# Designing a nanobody against a MerR-type protein

The target is an HTH MerR-type domain-containing protein from the Terrabacteria group, possibly just one domain of it.

Target sequence: MYIKEVSKLYGVKEETLRYYEKIGMIPPVHRTESGIRDYSKEDLGWVENALCMRRAGMPVSAIAEYVQLTMQGDETLKERLNLLMDQKRNLENERAQLDAMITRISGKIDYFRKKMETRL

Starting nanobody, numbered sequentially along the chain: QVQLQESGGGTVQPGGSLKLSCSAAPEYASGLQAMGWFRQAPGQEREFVAGILLLSAVTYYADSVKGRFTISRDNAMNAVYLQMNSVKAEDTAVYYCAARGFWFPGVKAEDFAYWGQGTQVTVSS

Modelled complex:
């Protein structure tokens, strides 16, 4: 599958797909004899992995590290687990901050609703 | 724990068709990256049948079912379907839905973390 088709499939610019390969968010993509990118089904799995990890809020550098560790084999399983656990912790902290912000705004909303109910 | 619910198994004549369905509980669906089907005949190991990447719908098939079976997924990305056409006696097995939340190269049973209870498909006249 050539890059134009992959771009349409995932809704991602061709430039972004090239960037992902350049910085190591996906492993080197299969090429034709003339050097044109020809994404195998395995390459598409890596593109989808990179997009899913971005949607989970992982930094570009962390995804690239995850890919490099995966290419080294099973001896890096613990390091890869730690990367994912770190991201989970970051998301939990962000959720707690959002919950606090929602509580603060809700209090202001409740105040104004009560004030409007007693206003003539 | 991820819960996978299969349905659609039963008896079908040789050359006939059957459609299997599998759904993930909504609280786990967004964490899944791939789903698929394995099957196990009596006295045999579980074998890969078909798989699908949930974001792109890119599909994978065992050679034994290519051209006869089609895997697809719903738009909500929490259910997958296996359309079984031109079924043969050798397709008789318990079919298991399987899912995983991360990408690995490969389609071995050990690469899937979540499994359904299985649904029987019997091909007989």
């Amino acid at each position: 599958m050539y890059i134009k088709e992959v771009s349409k499939l995932y809704g991602v610019k061709e430039e972004t797909l090239r960037y992902y390969e350049k910085i190591g968010m996906i492993p080197p993509v299969h090429r034709t004899e003339s050097g044109i990118r020809d994404y195998s089904k395995e390459d598409l799995g890596w593109v989808e992995n990179a997009l899913c990890m971005r949607r989970a809020g992982m930094p570009v550098s962390a995804i690239a590290e995850y890919v490099q560790l995966t290419m080294q084999g099973d001896e890096t399983l613990k390091e890869r687990l730690n990367l994912l656990m770190d991201q989970k912790r970051n998301l939990e902290n962000e959720r707690a901050q959002l919950d606090a912000m929602i509580t603060r705004i809700s209090g202001k909303i409740d105040y104004f609703r009560k004030k409007m109910e007693t206003r003539l | 724990q991820v819960q996978l619910q299969e349905s659609g198994g039963g008896t079908v004549q040789p050359g006939g068709s059957l459609k299997l369905s599998c759904s993930a509980a909504p609280e786990y669906a967004s964490g899944l990256q791939a789903m698929g089907w394995f099957r196990q005949a009596p006295g045999q190991e579980r074998e890969f049948v078909a798989g699908i990447l949930l974001l792109s719908a890119v599909t994978y098939y065992a050679d034994s079912v290519k051209g006869r079976f089609t895997i697809s997924r719903d738009n909500a990305m929490n259910a997958v379907y296996l359309q079984m056409n031109s079924v043969k006696a050798e397709d008789t097995a318990v079919y298991y839905c399987a899912a995983r939340g991360f990408w690995f190269p490969g389609v071995k049973a050990e690469d899937f973390a979540y499994w359904g209870q299985g649904t029987q498909v019997t091909v007989s006249s």

Every structure and outcome here was computed, with a predicted interface score deciding each comparison in place of an experiment.

## Trial 1: Ala34Val/Tyr60Phe/Phe102Thr

Ala34Val/Tyr60Phe/Phe102Thr ranked better than the starting design and became the current lead. In CDR3, Phe102 had made no lasting contact, whereas the smaller, polar threonine hydrogen-bonded to the target's Tyr66. The nanobody's neighboring Trp103 also gained a contact with target Glu42.

In CDR2, removing the hydroxyl of Tyr60 cost a hydrogen bond to the backbone of target Lys41, though the ring still lay against that residue. Position 34, in CDR1, had no persistent contact as either alanine or valine. The new bond to Tyr66 is a plausible source of the gain, but the three mutations came together and none can take sole credit.

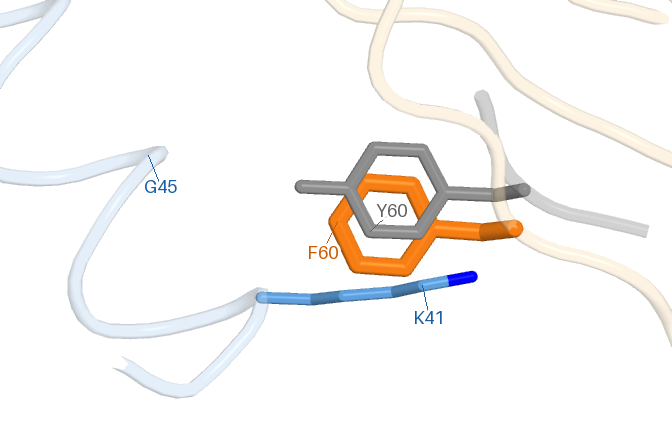
Tyr60Phe beside target Lys41 and Gly45, with the old side chain in gray, the new one in orange and target residues in blue. Throughout, dashed lines are the polar contacts of just the one model drawn; the discussion ignores those that don't recur across predictions.

## Trial 2: Gln33Arg

Gln33Arg was far inferior by the score. Arginine touched the target's Cys52 just as this CDR1 glutamine had, but over in CDR3, Thr102 lost its hydrogen bond to target Tyr66. A longer, charged side chain may have shifted the way the loops sat on the target.

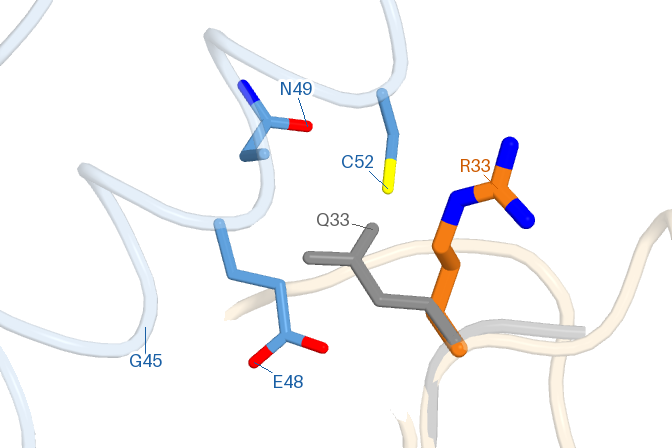
Gln33Arg with target Gly45, Glu48, Asn49 and Cys52.

## Trial 3: Val107Phe

Val107Phe ranked better and was carried forward as the current lead. Neither side chain at this CDR3 position kept any regular contact with the target, so the contacts do not explain the gain. The larger ring might support the loop from within the nanobody, but that is conjecture.

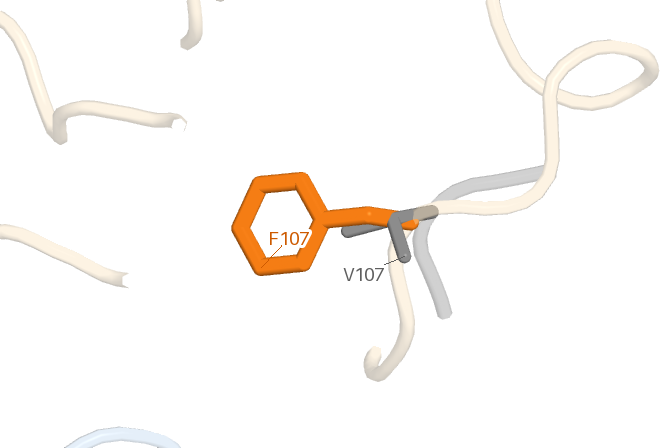
Val107Phe, with no target residue near enough to be drawn.

## Trial 4: Leu54Asn/Val58Ile/Pro105Ser

With Leu54Asn/Val58Ile/Pro105Ser, the design ranked worse than the current lead. Little changed in CDR2: position 54 still only grazed target Glu48, and Ile58 met target Lys41 and Leu44 as valine had.

The clearer difference was in CDR3, where Pro105 had rested against the target's Trp46 and serine instead hydrogen-bonded to target Glu42. Proline both restrains a loop and offers a nonpolar face to an aromatic ring, and an added hydrogen bond may not have repaid those losses. The other two mutations could also have contributed.

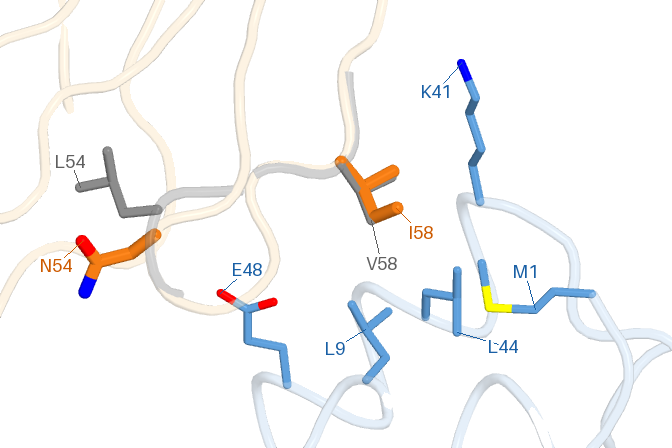
Val58Ile and Leu54Asn with target Met1, Leu9, Lys41, Leu44 and Glu48.

## Trial 5: Leu55Asp/Thr102Ser/Phe104Tyr

Leu55Asp/Thr102Ser/Phe104Tyr ranked far worse, and the model could not place the nanobody reliably. In the current lead, Leu55 lay against the target's Tyr10, Glu48 and Arg55, with its backbone hydrogen-bonded to Glu48. Thr102 bonded to target Tyr66, and Phe104 touched target Thr70.

Aspartate is the most obvious suspect, since it removes a hydrophobic side chain and brings a negative charge close to Glu48. Its effect cannot be separated from those of the two milder CDR3 changes.

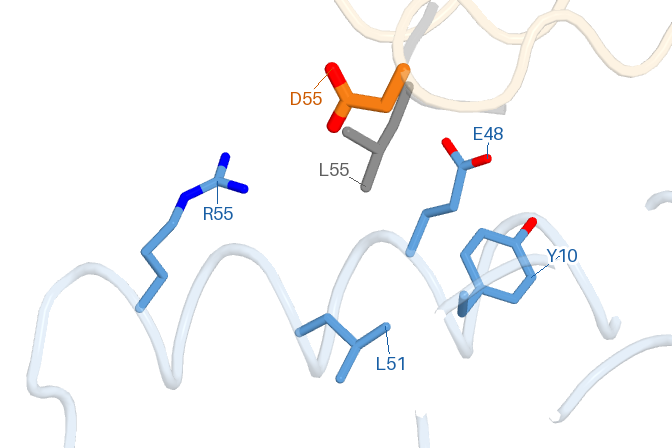
Leu55Asp with target Tyr10, Glu48, Leu51 and Arg55.

## Trial 6: Gln33Trp/Leu53Thr/Phe104Asn

By the score, Gln33Trp/Leu53Thr/Phe104Asn was far inferior, with no dependable binding arrangement to inspect. The mutations touched all three loops, replacing the residues that met target Cys52, Glu48 and Thr70, respectively. Tryptophan added considerable bulk, while threonine and asparagine gave up nonpolar surface. Crowding, lost packing or both could account for the drop.

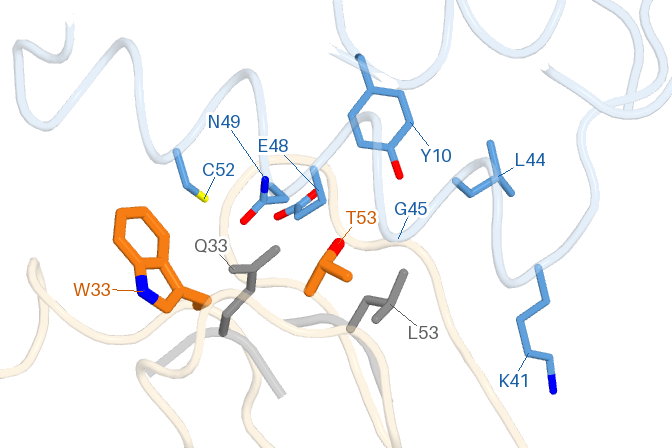
Gln33Trp and Leu53Thr with target Tyr10, Lys41, Leu44, Gly45, Glu48, Asn49 and Cys52.

## Trial 7: Leu55Phe

On its own, Leu55Phe ranked worse. Phenylalanine kept the same partners on the target, Tyr10, Glu48 and Arg55, as well as the backbone hydrogen bond to Glu48. The contacts therefore offer no clear explanation, although a flat, rigid ring may fit this spot less comfortably than branched leucine.

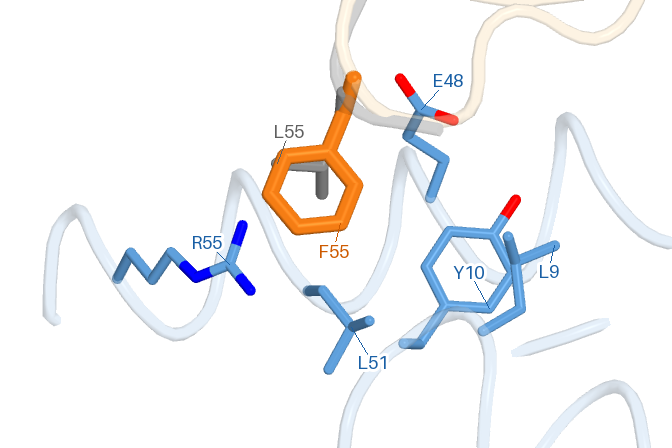
Leu55Phe with target Leu9, Tyr10, Glu48, Leu51 and Arg55.

## Trial 8: Leu53Phe/Leu55Met/Ser56Thr

The CDR2 combination Leu53Phe/Leu55Met/Ser56Thr ranked far below the current lead and left the nanobody's position uncertain. All three original residues had engaged target Glu48. Ser56 was especially well connected, bonding to it through both side chain and backbone, bonding to target Tyr10, and nestling against target Leu9 and Tyr10.

Each substitution preserved the broad chemistry while altering size or shape. That suggests a close fit around Glu48, without showing which change was least tolerated.

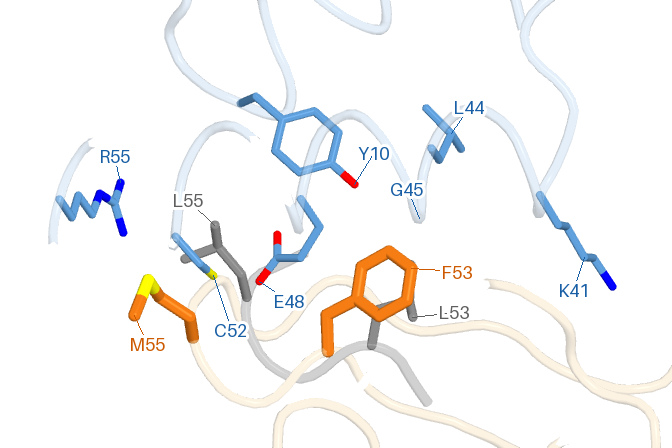
Leu55Met and Leu53Phe with target Tyr10, Lys41, Leu44, Gly45, Glu48, Cys52 and Arg55.

## Trial 9: Gln33Tyr/Trp103Leu/Phe104Asn

Gln33Tyr/Trp103Leu/Phe104Asn proved far inferior by the score, yielding no convincing complex. In the current lead, Trp103 spread across the target's Glu42, Gly45, Trp46 and Asn49. Glycine has no side chain, so it leaves room for a broad ring to lie close to a helix, and leucine would probably cover less of that surface.

The variant also removed the ring beside target Thr70 and enlarged the residue beside target Cys52, so the cause remains unassigned.

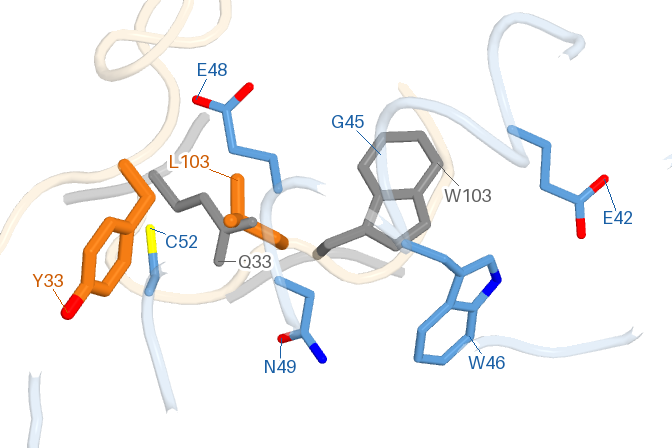
Trp103Leu and Gln33Tyr with target Glu42, Gly45, Trp46, Glu48, Asn49 and Cys52.

## Trial 10: Pro105Met

Pro105Met ranked worse. Methionine touched target Glu42 in place of proline's partner, Trp46. The nanobody's Trp103 gained a hydrogen bond to the backbone of Glu42, but Thr102 lost its bond to target Tyr66. Changes at these nearby positions suggest that proline helps set the shape of CDR3.

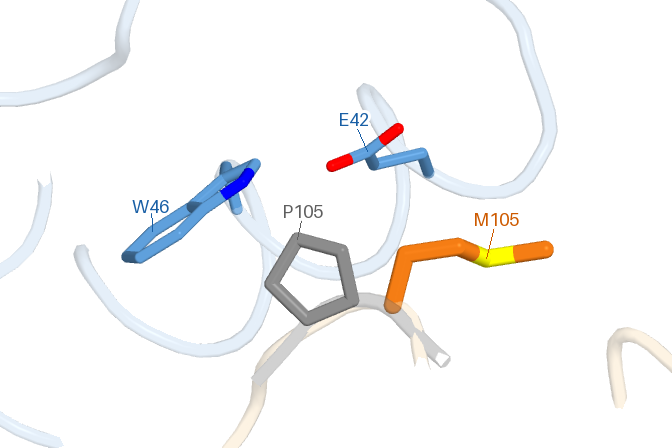
Pro105Met with target Glu42 and Trp46.

## Trial 11: Gln33Arg/Phe60Tyr/Trp103Phe

Gln33Arg/Phe60Tyr/Trp103Phe ranked far worse, and the prediction settled on no trustworthy placement. The variant restored the starting tyrosine beside target Lys41 and shrank the ring over target Gly45 and Trp46. Because Gln33Arg alone had already caused a large drop, this result says little about either aromatic swap.

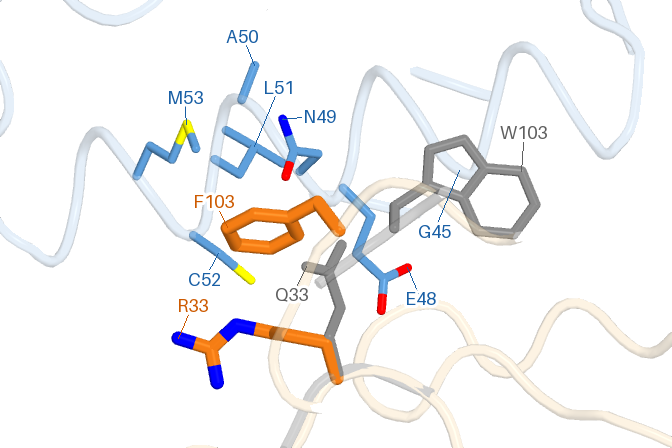
Trp103Phe and Gln33Arg, laid onto the earlier design's pose, with target Gly45, Glu48, Asn49, Ala50, Leu51, Cys52 and Met53.

## Trial 12: Leu54Val/Leu55Ile/Thr102Pro

The score put Leu54Val/Leu55Ile/Thr102Pro below the current lead. Position 54 remained at the fringe of target Glu48. Ile55 kept its packing and backbone bond with Glu48, but traded the target's Tyr10 and Arg55 for Cys52, perhaps because isoleucine branches closer to the backbone than leucine.

Pro102, lacking a hydroxyl, only brushed target Tyr66. Either the shifted packing or the missing hydrogen bond could explain the decline.

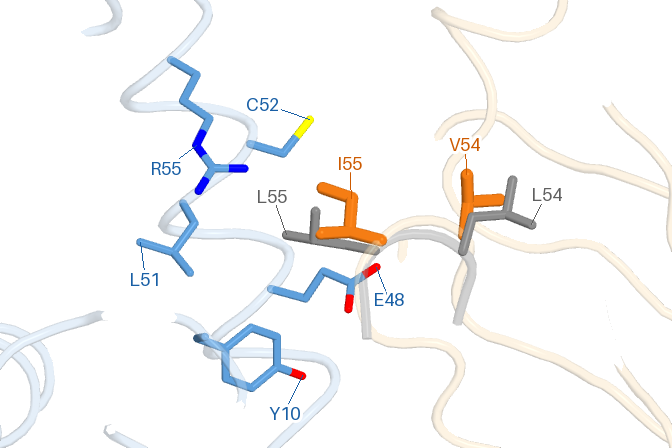
Leu55Ile and Leu54Val with target Tyr10, Glu48, Leu51, Cys52 and Arg55.

## Trial 13: Thr102Gly

Thr102Gly was inferior by the score. The hydrogen bond to target Tyr66 disappeared, and glycine formed no lasting contact in its place. As a single mutation, this supports a real contribution from threonine in the model, although glycine's extra flexibility may have mattered alongside the lost bond.

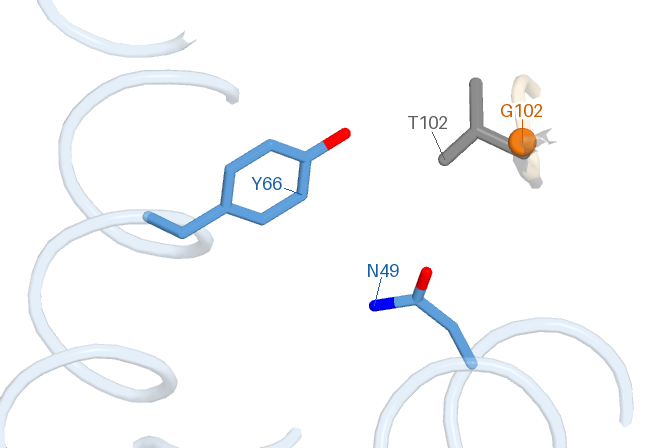
Thr102Gly with target Asn49 and Tyr66.

## Trial 14: Thr59Lys

Thr59Lys ranked about level with the current lead and was not kept. Both residues hydrogen-bonded to target Lys41 through the nanobody's backbone. Such a bond does not need a particular side chain, which probably explains why a very different one was tolerated at this CDR2 position.

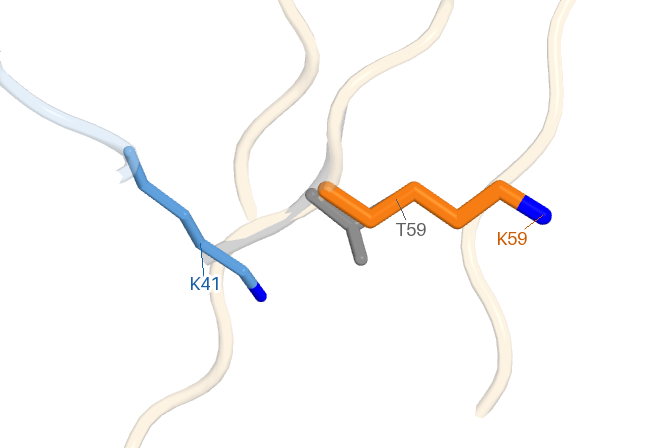
Thr59Lys with target Lys41.

## Trial 15: Pro105Ile

Pro105Ile ranked worse. Like methionine, isoleucine met target Glu42 instead of Trp46, and Thr102 again lost its bond to target Tyr66. Hydrophobicity alone thus seemed insufficient at position 105. Serine, methionine and isoleucine had all given up the Trp46 contact, pointing to proline's compact ring and backbone restraint as the useful features.

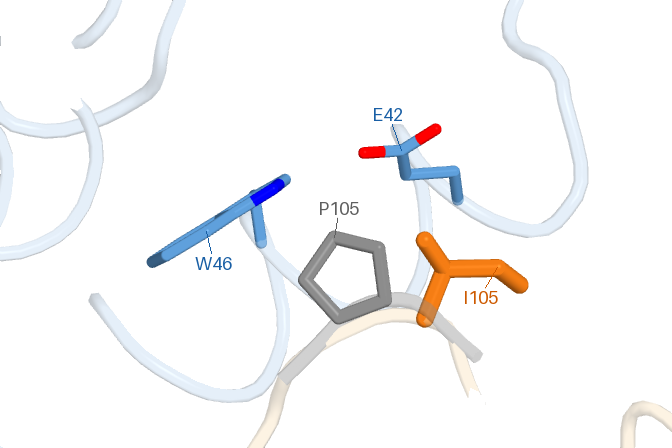
Pro105Ile with target Glu42 and Trp46.

## The final design

The best design was the one from trial 3, carrying Ala34Val/Tyr60Phe/Phe102Thr/Val107Phe. It ranked far better than the starting nanobody, and its interface was predicted with moderate confidence.

Final sequence: QVQLQESGGGTVQPGGSLKLSCSAAPEYASGLQVMGWFRQAPGQEREFVAGILLLSAVTFYADSVKGRFTISRDNAMNAVYLQMNSVKAEDTAVYYCAARGTWFPGFKAEDFAYWGQGTQVTVSS

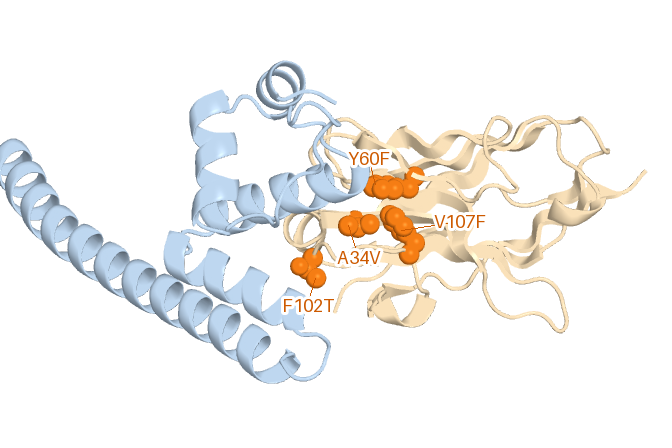
The whole final complex, with the target in pale blue, the nanobody in pale orange and the side chains that differ from the start as orange spheres.

## What this target wants from a binder

The predictions favor a CDR2 fitted closely around the target's helical surface at Tyr10 and Glu48. Leucine was preferred at binder position 55, flanked by Leu53 and the small, hydrogen-bonding Ser56, though those two were changed only in combinations. The binder's Val58 and Phe60 supplied nonpolar contact with target Lys41, while position 59 bonded through its backbone and accepted either threonine or lysine.

In CDR3, the predictions favor threonine at 102 to bond with target Tyr66 and proline at 105 to meet target Trp46. Between them, the broad ring of Trp103 covered the patch around target Gly45, and Phe104 reached target Thr70. Every variant replacing either aromatic ranked far worse, but always with other mutations present. Phenylalanine at binder position 107 helped without a direct contact.

The modelled results argue against large replacements for the binder's Gln33 beside target Cys52, against giving up Leu55 or Pro105, and against changes that break the bond from Thr102 to target Tyr66.